# Refining a nanobody against a Saccharothrix dehydratase

The target is 3-hydroxyacyl-[acyl-carrier-protein] dehydratase from Saccharothrix, possibly one domain of it: MLLIDRVTALTPGESVEAIKAVTYTEPWYRGSTGPDLAYPLPLLLESWNQAAAVLVLATWAAEEAADRPTTVRQVGVPMLGSYGDVTLGRPVTPGDTMVHTVRIDKAQSDTMVLSGRTCVNNNVTLTVDRGIVIRRPMELLVALRAPSAS

The starting binder is a 124-residue nanobody: QVQLQESGGGLVQAGGSLRLSCTVSGRIGDGDVLGWFRQAAGKGREFVAAMINSDPIRYHTDSVKGRFTISKDSAKNTMYLQMNSLKPEDTAVYYCAHSPDYRNILFPSYWANWGQGTQVTVSS

Modelled complex:
Amino acid sequence: MLLIDRVTALTPGESVEAIKAVTYTEPWYRGSTGPDLAYPLPLLLESWNQAAAVLVLATWAAEEAADRPTTVRQVGVPMLGSYGDVTLGRPVTPGDTMVHTVRIDKAQSDTMVLSGRTCVNNNVTLTVDRGIVIRRPMELLVALRAPSAS
Amino acid sequence: QVQLQESGGGLVQAGGSLRLSCTVSGRIGDGDVLGWFRQAAGKGREFVAAMINSDPIRYHTDSVKGRFTISKDSAKNTMYLQMNSLKPEDTAVYYCAHSPDYRNILFPSYWANWGQGTQVTVSS
């Protein structure tokens, strides 16, 4: 499921900014009652992860174009293998627009270390201090049907 | 029914450390959430930290970032809260909690099972 609306800035090898408007019509609010309409935490983190995936894929594409354009391209997808800590701020609710920022802190071989945050109106709602992304072959990911967390 | 029991509270000076333990009994599903809340005198319970049972990701509130660490030992069915660099503002009754529903972990009303609480007092 796509959980970002638009990439608003992208510098391969460095950073991305993306946005997601939160609306009452989103399917995870169905069956919720009362005044608490907070955006579900796993989906908030997944929304940030989708912004991160844009940055990682763009960075890999730029590296392949610059490094070895005639080399057989390794088929791969980004997999978030682990996080350090995730810090929670204010809840995200319908009517908010999330702004995700992601930065590459280190990149080596098939591994990248990412960090960033999600904000609403300049207030931090989520901070990721250390996200680790590993490049995996597409064939392995399809065979497993679900990646192992690590 | 999941049952929880806290231990490790006490009196400590500002800048000190404590480790709270929460022994969990009953069956915990892979998507279940375990966490810590705290309640200062005259206030409601507030979120401190959580983990989803099958997921190594740790969630903390901003006011404890870098000072508190949630962890678990699945072999002992025990969850921990390591509290470092304690401040007088951390004085509260600390509760461990469980919910089968991870969607609304910031709000205490959505958590199904609670421990009895353990007092942490941080003197200046």

The site has two neighboring parts. A target strand from Tyr83 to Leu88 pairs with the backbone of the nanobody's CDR2 and adjoining framework. Beside it, CDR3 covers a proline-rich surface formed by target residues 33 to 42 and Pro91. Numbering is sequential along each chain and follows no antibody scheme.

All structures and outcomes here are computer predictions, untested in the laboratory. Each mutant is built from and compared with the reference, the best design up to that point.

## Mutant 1

This mutant has tryptophan in place of Tyr59, a CDR2 residue that rests on the target's Leu41, Val86 and Leu88.

It ranks far lower, and the starting design remains the reference. No reliable binding arrangement emerges. Tryptophan is hydrophobic enough for these neighbors, but its double ring may not fit among them.

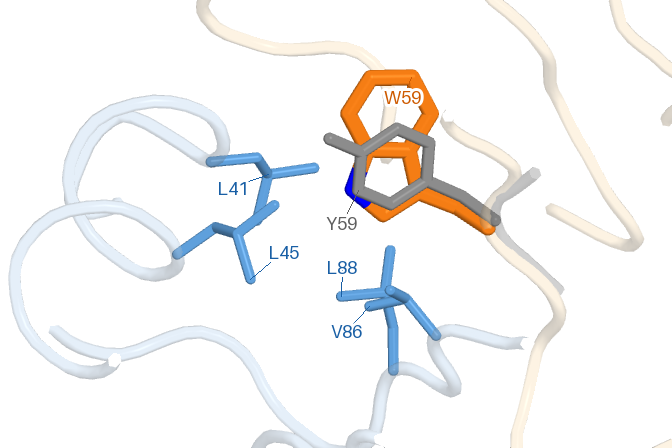
Tryptophan in place of Tyr59 near target Leu41, Val86 and Leu88, with the old side chain gray, the new one orange and target residues blue. Only one of the repeated predictions is pictured each time, with dashes for its possible hydrogen bonds; some don't hold up in repeat predictions, and the text doesn't count them.

## Mutant 2

CDR3 receives aspartate in place of Arg103 and tyrosine in place of Asn104. The arginine only grazes the target's Trp28 and Pro40, and the asparagine just reaches its Asp36 and Ala38.

Predicted binding is much stronger, and this becomes the reference. Asp103 lies against target Pro40 and Pro42 and forms a backbone hydrogen bond with Leu41. Tyr104 covers target Gly34, Pro35, Ala38 and Pro40, and hydrogen-bonds to the Gly34 backbone. Aromatic rings pack well on prolines, which plausibly helps, though this mutant alone cannot divide the credit.

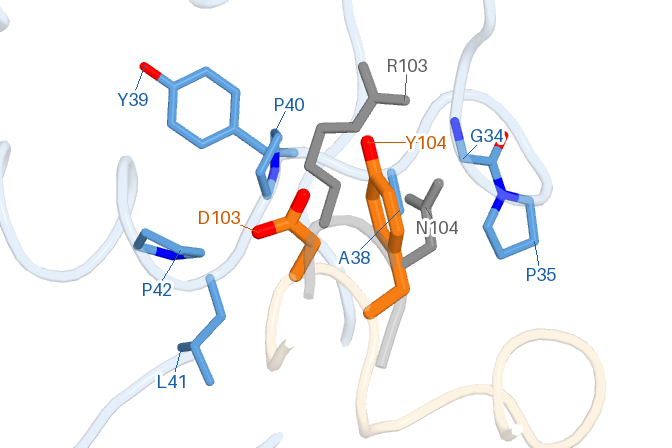
Aspartate in place of Arg103 and tyrosine in place of Asn104, with target Gly34, Pro35 and Ala38 through Pro42.

## Mutant 3

CDR2 takes serine in place of Asp55 and threonine in place of Ile57. Asp55 has no lasting contact with the target, while Ile57 leans on the target's Tyr83.

The pair ranks higher and is carried forward. Ser55 also stays clear of the target. Thr57 keeps the packing and adds a hydrogen bond to the backbone of target Tyr83. A small hydroxyl-bearing side chain seems suited to an exposed strand edge, although the serine may contribute too.

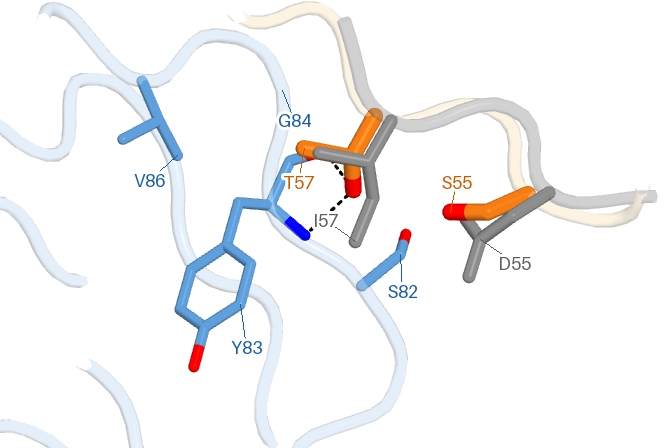
Serine in place of Asp55 and threonine in place of Ile57, beside target Ser82, Tyr83, Gly84 and Val86.

## Mutant 4

The replacements are arginine in place of Tyr59 and isoleucine in place of Leu106. The tyrosine now touches target Leu41, Leu45, Val86 and Leu88, and the leucine sits on target Leu88 and Pro91.

The result is a large predicted loss, so neither is kept. The nanobody docks differently: Arg59 forms salt bridges with target Glu63 and Asp67, while Ile106 meets target Ala62, Glu63 and Ala66. The original hydrophobic patch probably accommodates a charge poorly, but the two replacements are not separated here.

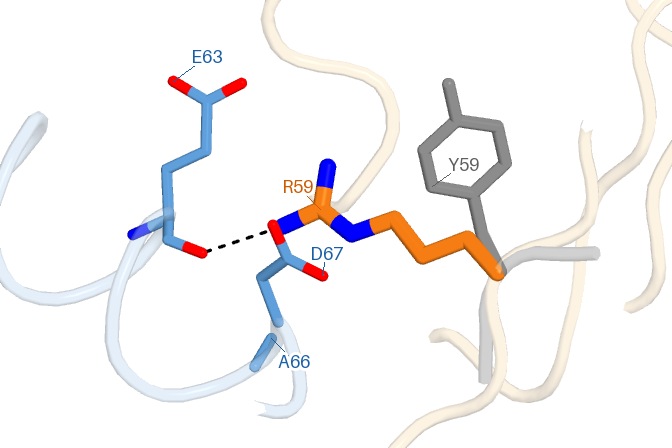
Arginine in place of Tyr59, with target Glu63, Ala66 and Asp67.

## Mutant 5

Here CDR3 has histidine in place of Tyr110, which makes no steady contact with the target in the reference.

This brings a predicted gain and a new reference. His110 makes no steady contact either. Elsewhere, binder Arg58 gains a salt bridge with target Asp85, and binder Asp62 a backbone hydrogen bond with target Leu88, while two packing contacts fade. The effect may be indirect, as the contacts offer no clear explanation.

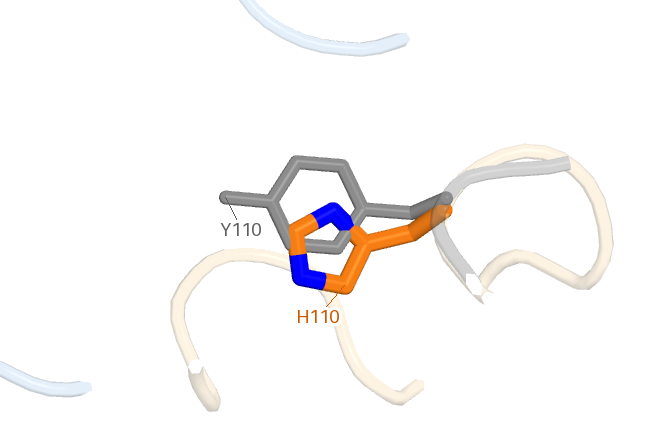
Histidine in place of Tyr110, with no target residue near enough to show.

## Mutant 6

This mutant carries histidine in place of Tyr102 and aspartate in place of Ser109. Tyr102 lies over target Leu41 and Pro42, whereas Ser109 only brushes target Pro35.

Predicted binding is weaker, and the reference stands. His102 retains target Pro42 but loses Leu41, and Asp109 has no stable partner. The smaller, more polar ring may cover this hydrophobic spot less well, though the added charge could also matter.

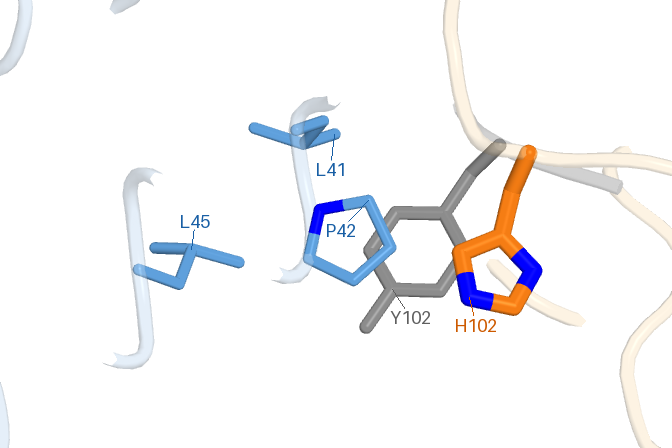
Histidine in place of Tyr102, next to target Leu41, Pro42 and Leu45.

## Mutant 7

Next come glutamate in place of Tyr102 and arginine in place of Asp103. Both outgoing residues engage target Leu41 and Pro42, the aspartate reaching Leu41 through a backbone hydrogen bond.

The mutant ranks lower and is set aside. Glu102 touches only target Pro42. Arg103 keeps the backbone bond and packs on target Pro40 and Pro42, so that bond does not require aspartate. Several polar contacts along the target strand also disappear. As with histidine, poorer coverage of Leu41 is a possible cause, but neither replacement is isolated.

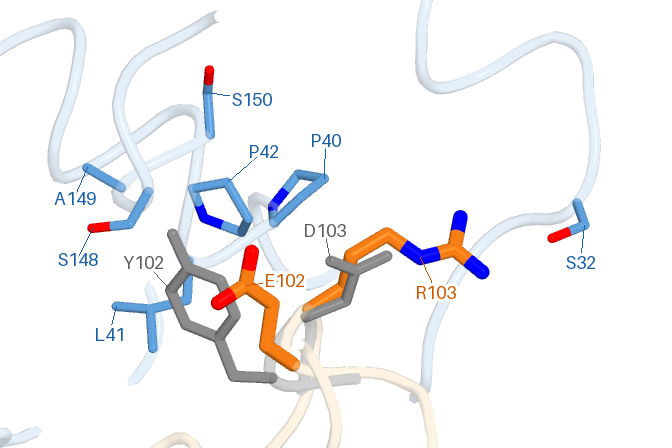
Glutamate in place of Tyr102 and arginine in place of Asp103, with target residues including Pro40, Leu41 and Pro42.

## Mutant 8

The binder gets isoleucine in place of Thr57, which hydrogen-bonds to target Tyr83, and serine in place of Asp103, which contacts target Leu41 and Pro42.

A predicted loss leaves the reference unchanged. Ile57 still packs on target Tyr83 but has no hydroxyl to bond with it. Ser103 preserves the backbone bond to target Leu41 and no longer packs on Pro42. Two backbone bonds along the strand go as well. This fits a useful role for threonine, without proving it.

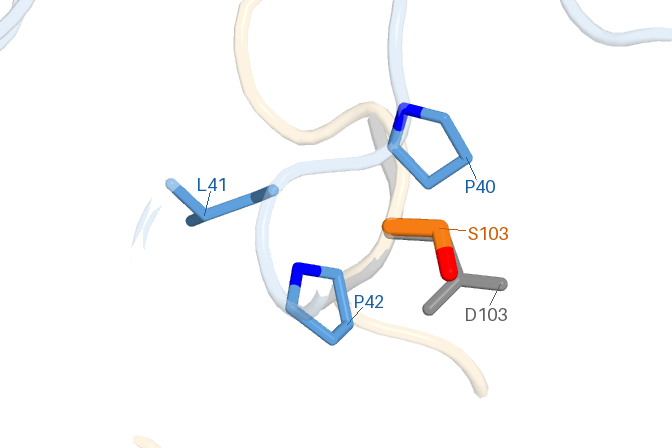
Serine in place of Asp103, alongside target Pro40, Leu41 and Pro42.

## Mutant 9

CDR2 now has glycine in place of Thr57 and threonine in place of Tyr59. The outgoing threonine holds target Tyr83, and the tyrosine contacts target Leu41, Leu45 and Val86.

Predicted binding is far weaker, and both replacements are dropped. The nanobody finds no well-defined position on the target. Glycine may loosen the paired strand, and threonine is probably too short to fill the tyrosine's space; either could be responsible.

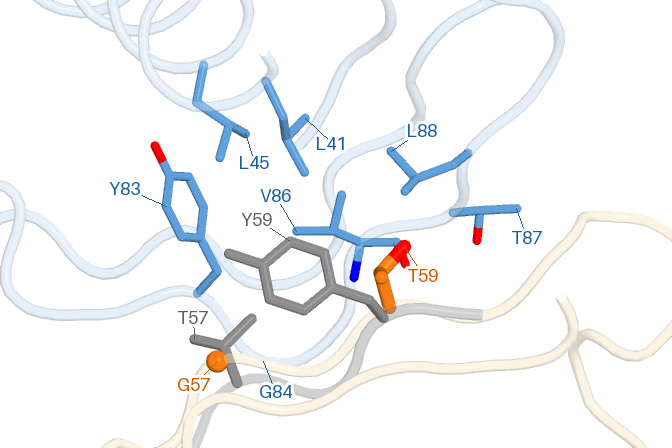
Glycine in place of Thr57 and threonine in place of Tyr59, overlaid on the reference near target Leu41, Leu45, Tyr83 and Val86.

## Mutant 10

The single change is leucine in place of Phe107, whose ring contacts target Pro35, Ala38 and Pro91.

It ranks lower, so phenylalanine stays. Leu107 makes only glancing contact with target Asp36 and Ala38, and binder Tyr104 loses its packing on target Gly34 and Pro35. Hydrophobicity alone seems insufficient: the broad ring may both span the prolines and support the nearby tyrosine.

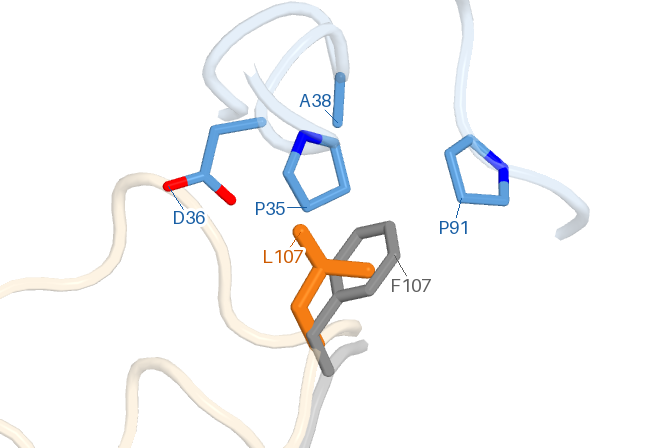
Leucine in place of Phe107, among target Pro35, Asp36, Ala38 and Pro91.

## Mutant 11

This mutant has only arginine in place of Tyr59, the ring lying against target Leu41, Leu45 and Val86.

The predicted loss is large, and the replacement is discarded. No dependable docking is found. Arginine is thus damaging even with binder Leu106 intact, probably because its charge has no partner among these hydrocarbon side chains.

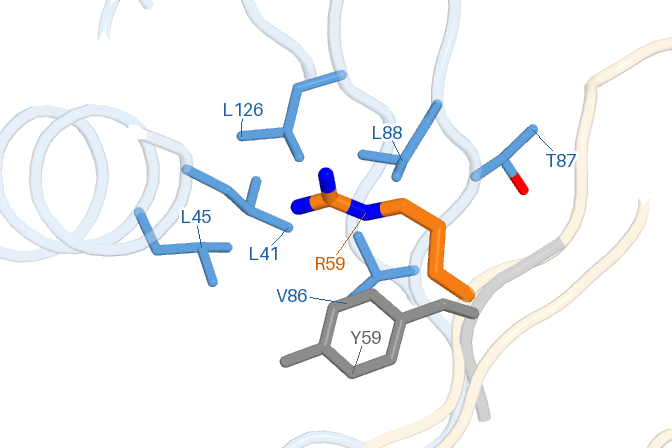
Arginine in place of Tyr59, overlaid on the reference near target Leu41, Leu45, Val86 and Leu88.

## Mutant 12

Here there is aspartate in place of Arg58 and phenylalanine in place of Tyr102. Arg58 forms backbone hydrogen bonds with target Gly84 and Val86 and a salt bridge with Asp85. Tyr102 covers target Leu41 and Pro42.

The combination ranks much lower and is not retained. Asp58 keeps both backbone bonds but puts a negative charge against target Asp85. Phe102 preserves the tyrosine's packing and adds target Leu45. Turning attraction into repulsion is the likelier cause, although loss of the tyrosine hydroxyl cannot be excluded.

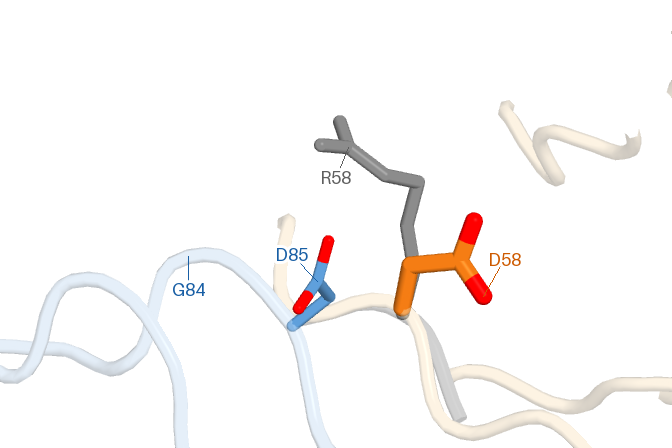
Aspartate in place of Arg58, opposite target Gly84 and Asp85.

## Mutant 13

CDR3 takes tyrosine in place of Leu106, which nestles against target Leu88 and Pro91.

Predicted binding is much weaker, so the reference keeps its leucine. The mutant has no convincing placement on the target. Although aromatic rings suit nearby positions, this space is probably too tight for a long, rigid side chain with a polar tip.

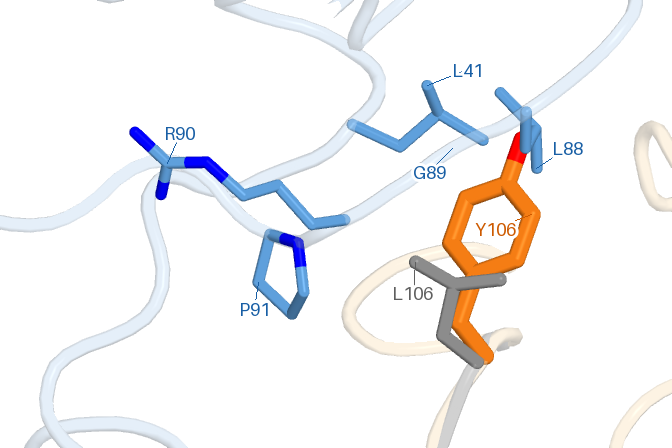
Tyrosine in place of Leu106, overlaid on the reference near target Leu41, Leu88 and Pro91.

## Mutant 14

This mutant combines glutamate in place of Tyr59 with isoleucine in place of Tyr104. The first tyrosine touches target Leu41, Leu45 and Val86; the second covers target Gly34, Pro35, Ala38 and Pro40.

It ranks far below the reference and is dropped. The complex has no reliable arrangement. Glutamate would bring charge into the hydrophobic patch, while isoleucine lacks the ring and hydroxyl used at the target loop. Their individual costs cannot be told apart.

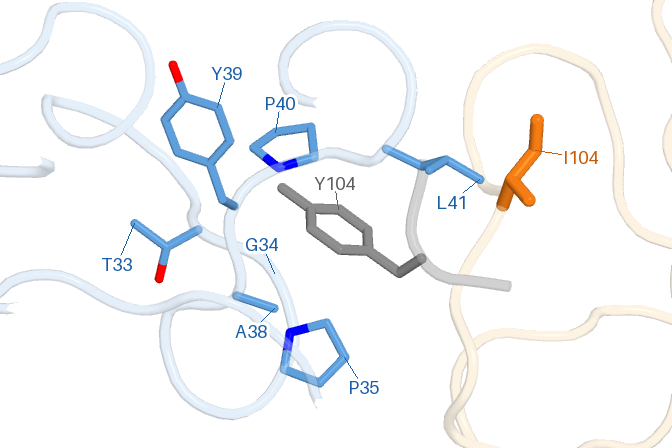
Isoleucine in place of Tyr104, overlaid on the reference near target Gly34, Pro35, Ala38 and Pro40.

## Mutant 15

The replacement is aspartate in place of Phe107, the ring between target Pro35, Ala38 and Pro91.

The outcome is a predicted loss, and the reference holds. Asp107 gives up that packing and sits close to the target's similarly charged Asp36. Repulsion may contribute, but uncharged leucine also ranks lower, so the missing ring is the likelier common cause.

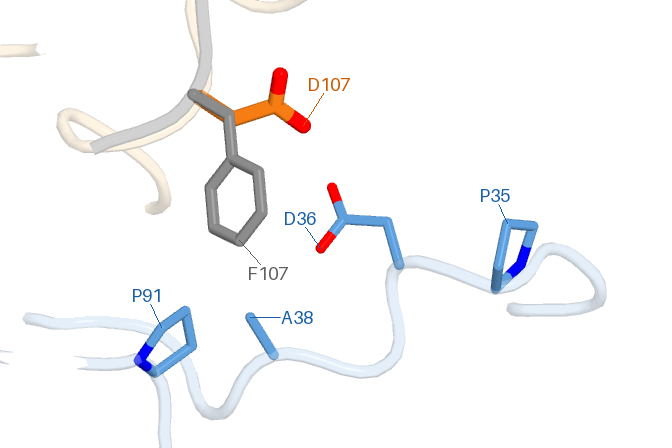
Aspartate in place of Phe107, with target Pro35, Asp36, Ala38 and Pro91.

## Mutant 16

This mutant has asparagine in place of Tyr104, restoring the starting residue. The tyrosine spans target Gly34, Pro35, Ala38 and Pro40 and hydrogen-bonds to the Gly34 backbone.

Predicted binding is far weaker, and tyrosine is kept. Asn104 merely skims target Ala38, Tyr39 and Pro40, and binder Phe107 loses target Pro35. A new hydrogen bond from binder His110 to target Asp36 does not compensate. This reversal isolates Tyr104 and suggests that it supplies much of the predicted gain in mutant 2.

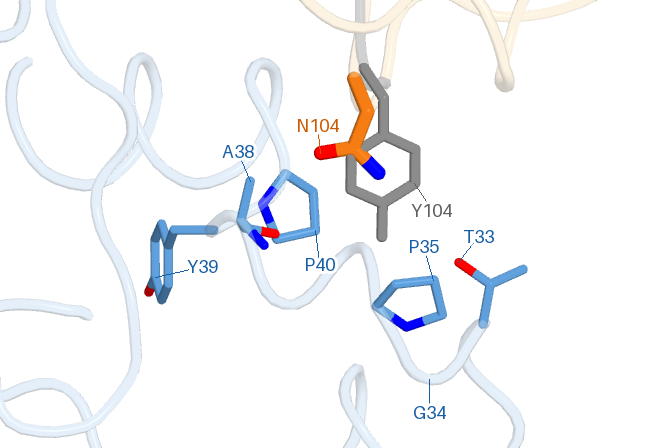
Asparagine in place of Tyr104, beside target Gly34, Pro35, Ala38, Tyr39 and Pro40.

## What the predictions favor

The best design is mutant 5: QVQLQESGGGLVQAGGSLRLSCTVSGRIGDGDVLGWFRQAAGKGREFVAAMINSSPTRYHTDSVKGRFTISKDSAKNTMYLQMNSLKPEDTAVYYCAHSPDYDYILFPSHWANWGQGTQVTVSS

It differs from the start by Ser55, Thr57, Asp103, Tyr104 and His110, ranks far higher, and has a confidently predicted interface.

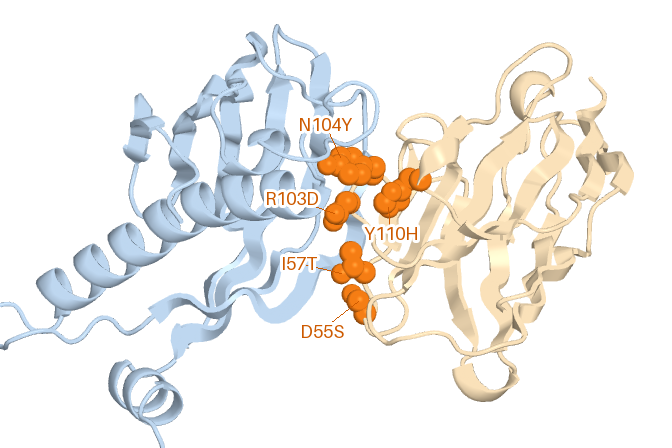
The final complex, with the target pale blue, the binder pale orange and side chains that differ from the start as orange spheres.

Along the target strand, the predictions favor backbone pairing through binder residues 58, 60 and 62, with a positive side chain at 58 facing target Asp85. Threonine appears useful at 57, though it is never tested alone. The binder's Phe47, Lys65 and Ile105 also make contacts but are not varied.

The target's hydrophobic patch around Leu41 and Val86 favors tyrosine at binder position 59, where every mutant with a larger, smaller or charged residue ranks far lower. Target Leu88 and Pro91 suit leucine at 106. The proline-rich loop favors tyrosine at 104 and phenylalanine at 107, with weaker evidence for an aromatic ring at 102 and aspartate at 103. Histidine is preferred over tyrosine at 110 for unclear reasons.

The changes to avoid, by these predictions, are charge in the hydrophobic patch, acidic residues facing target Asp85 or Asp36, extra bulk at binder positions 59 and 106, and removal of the rings that cover the target's prolines.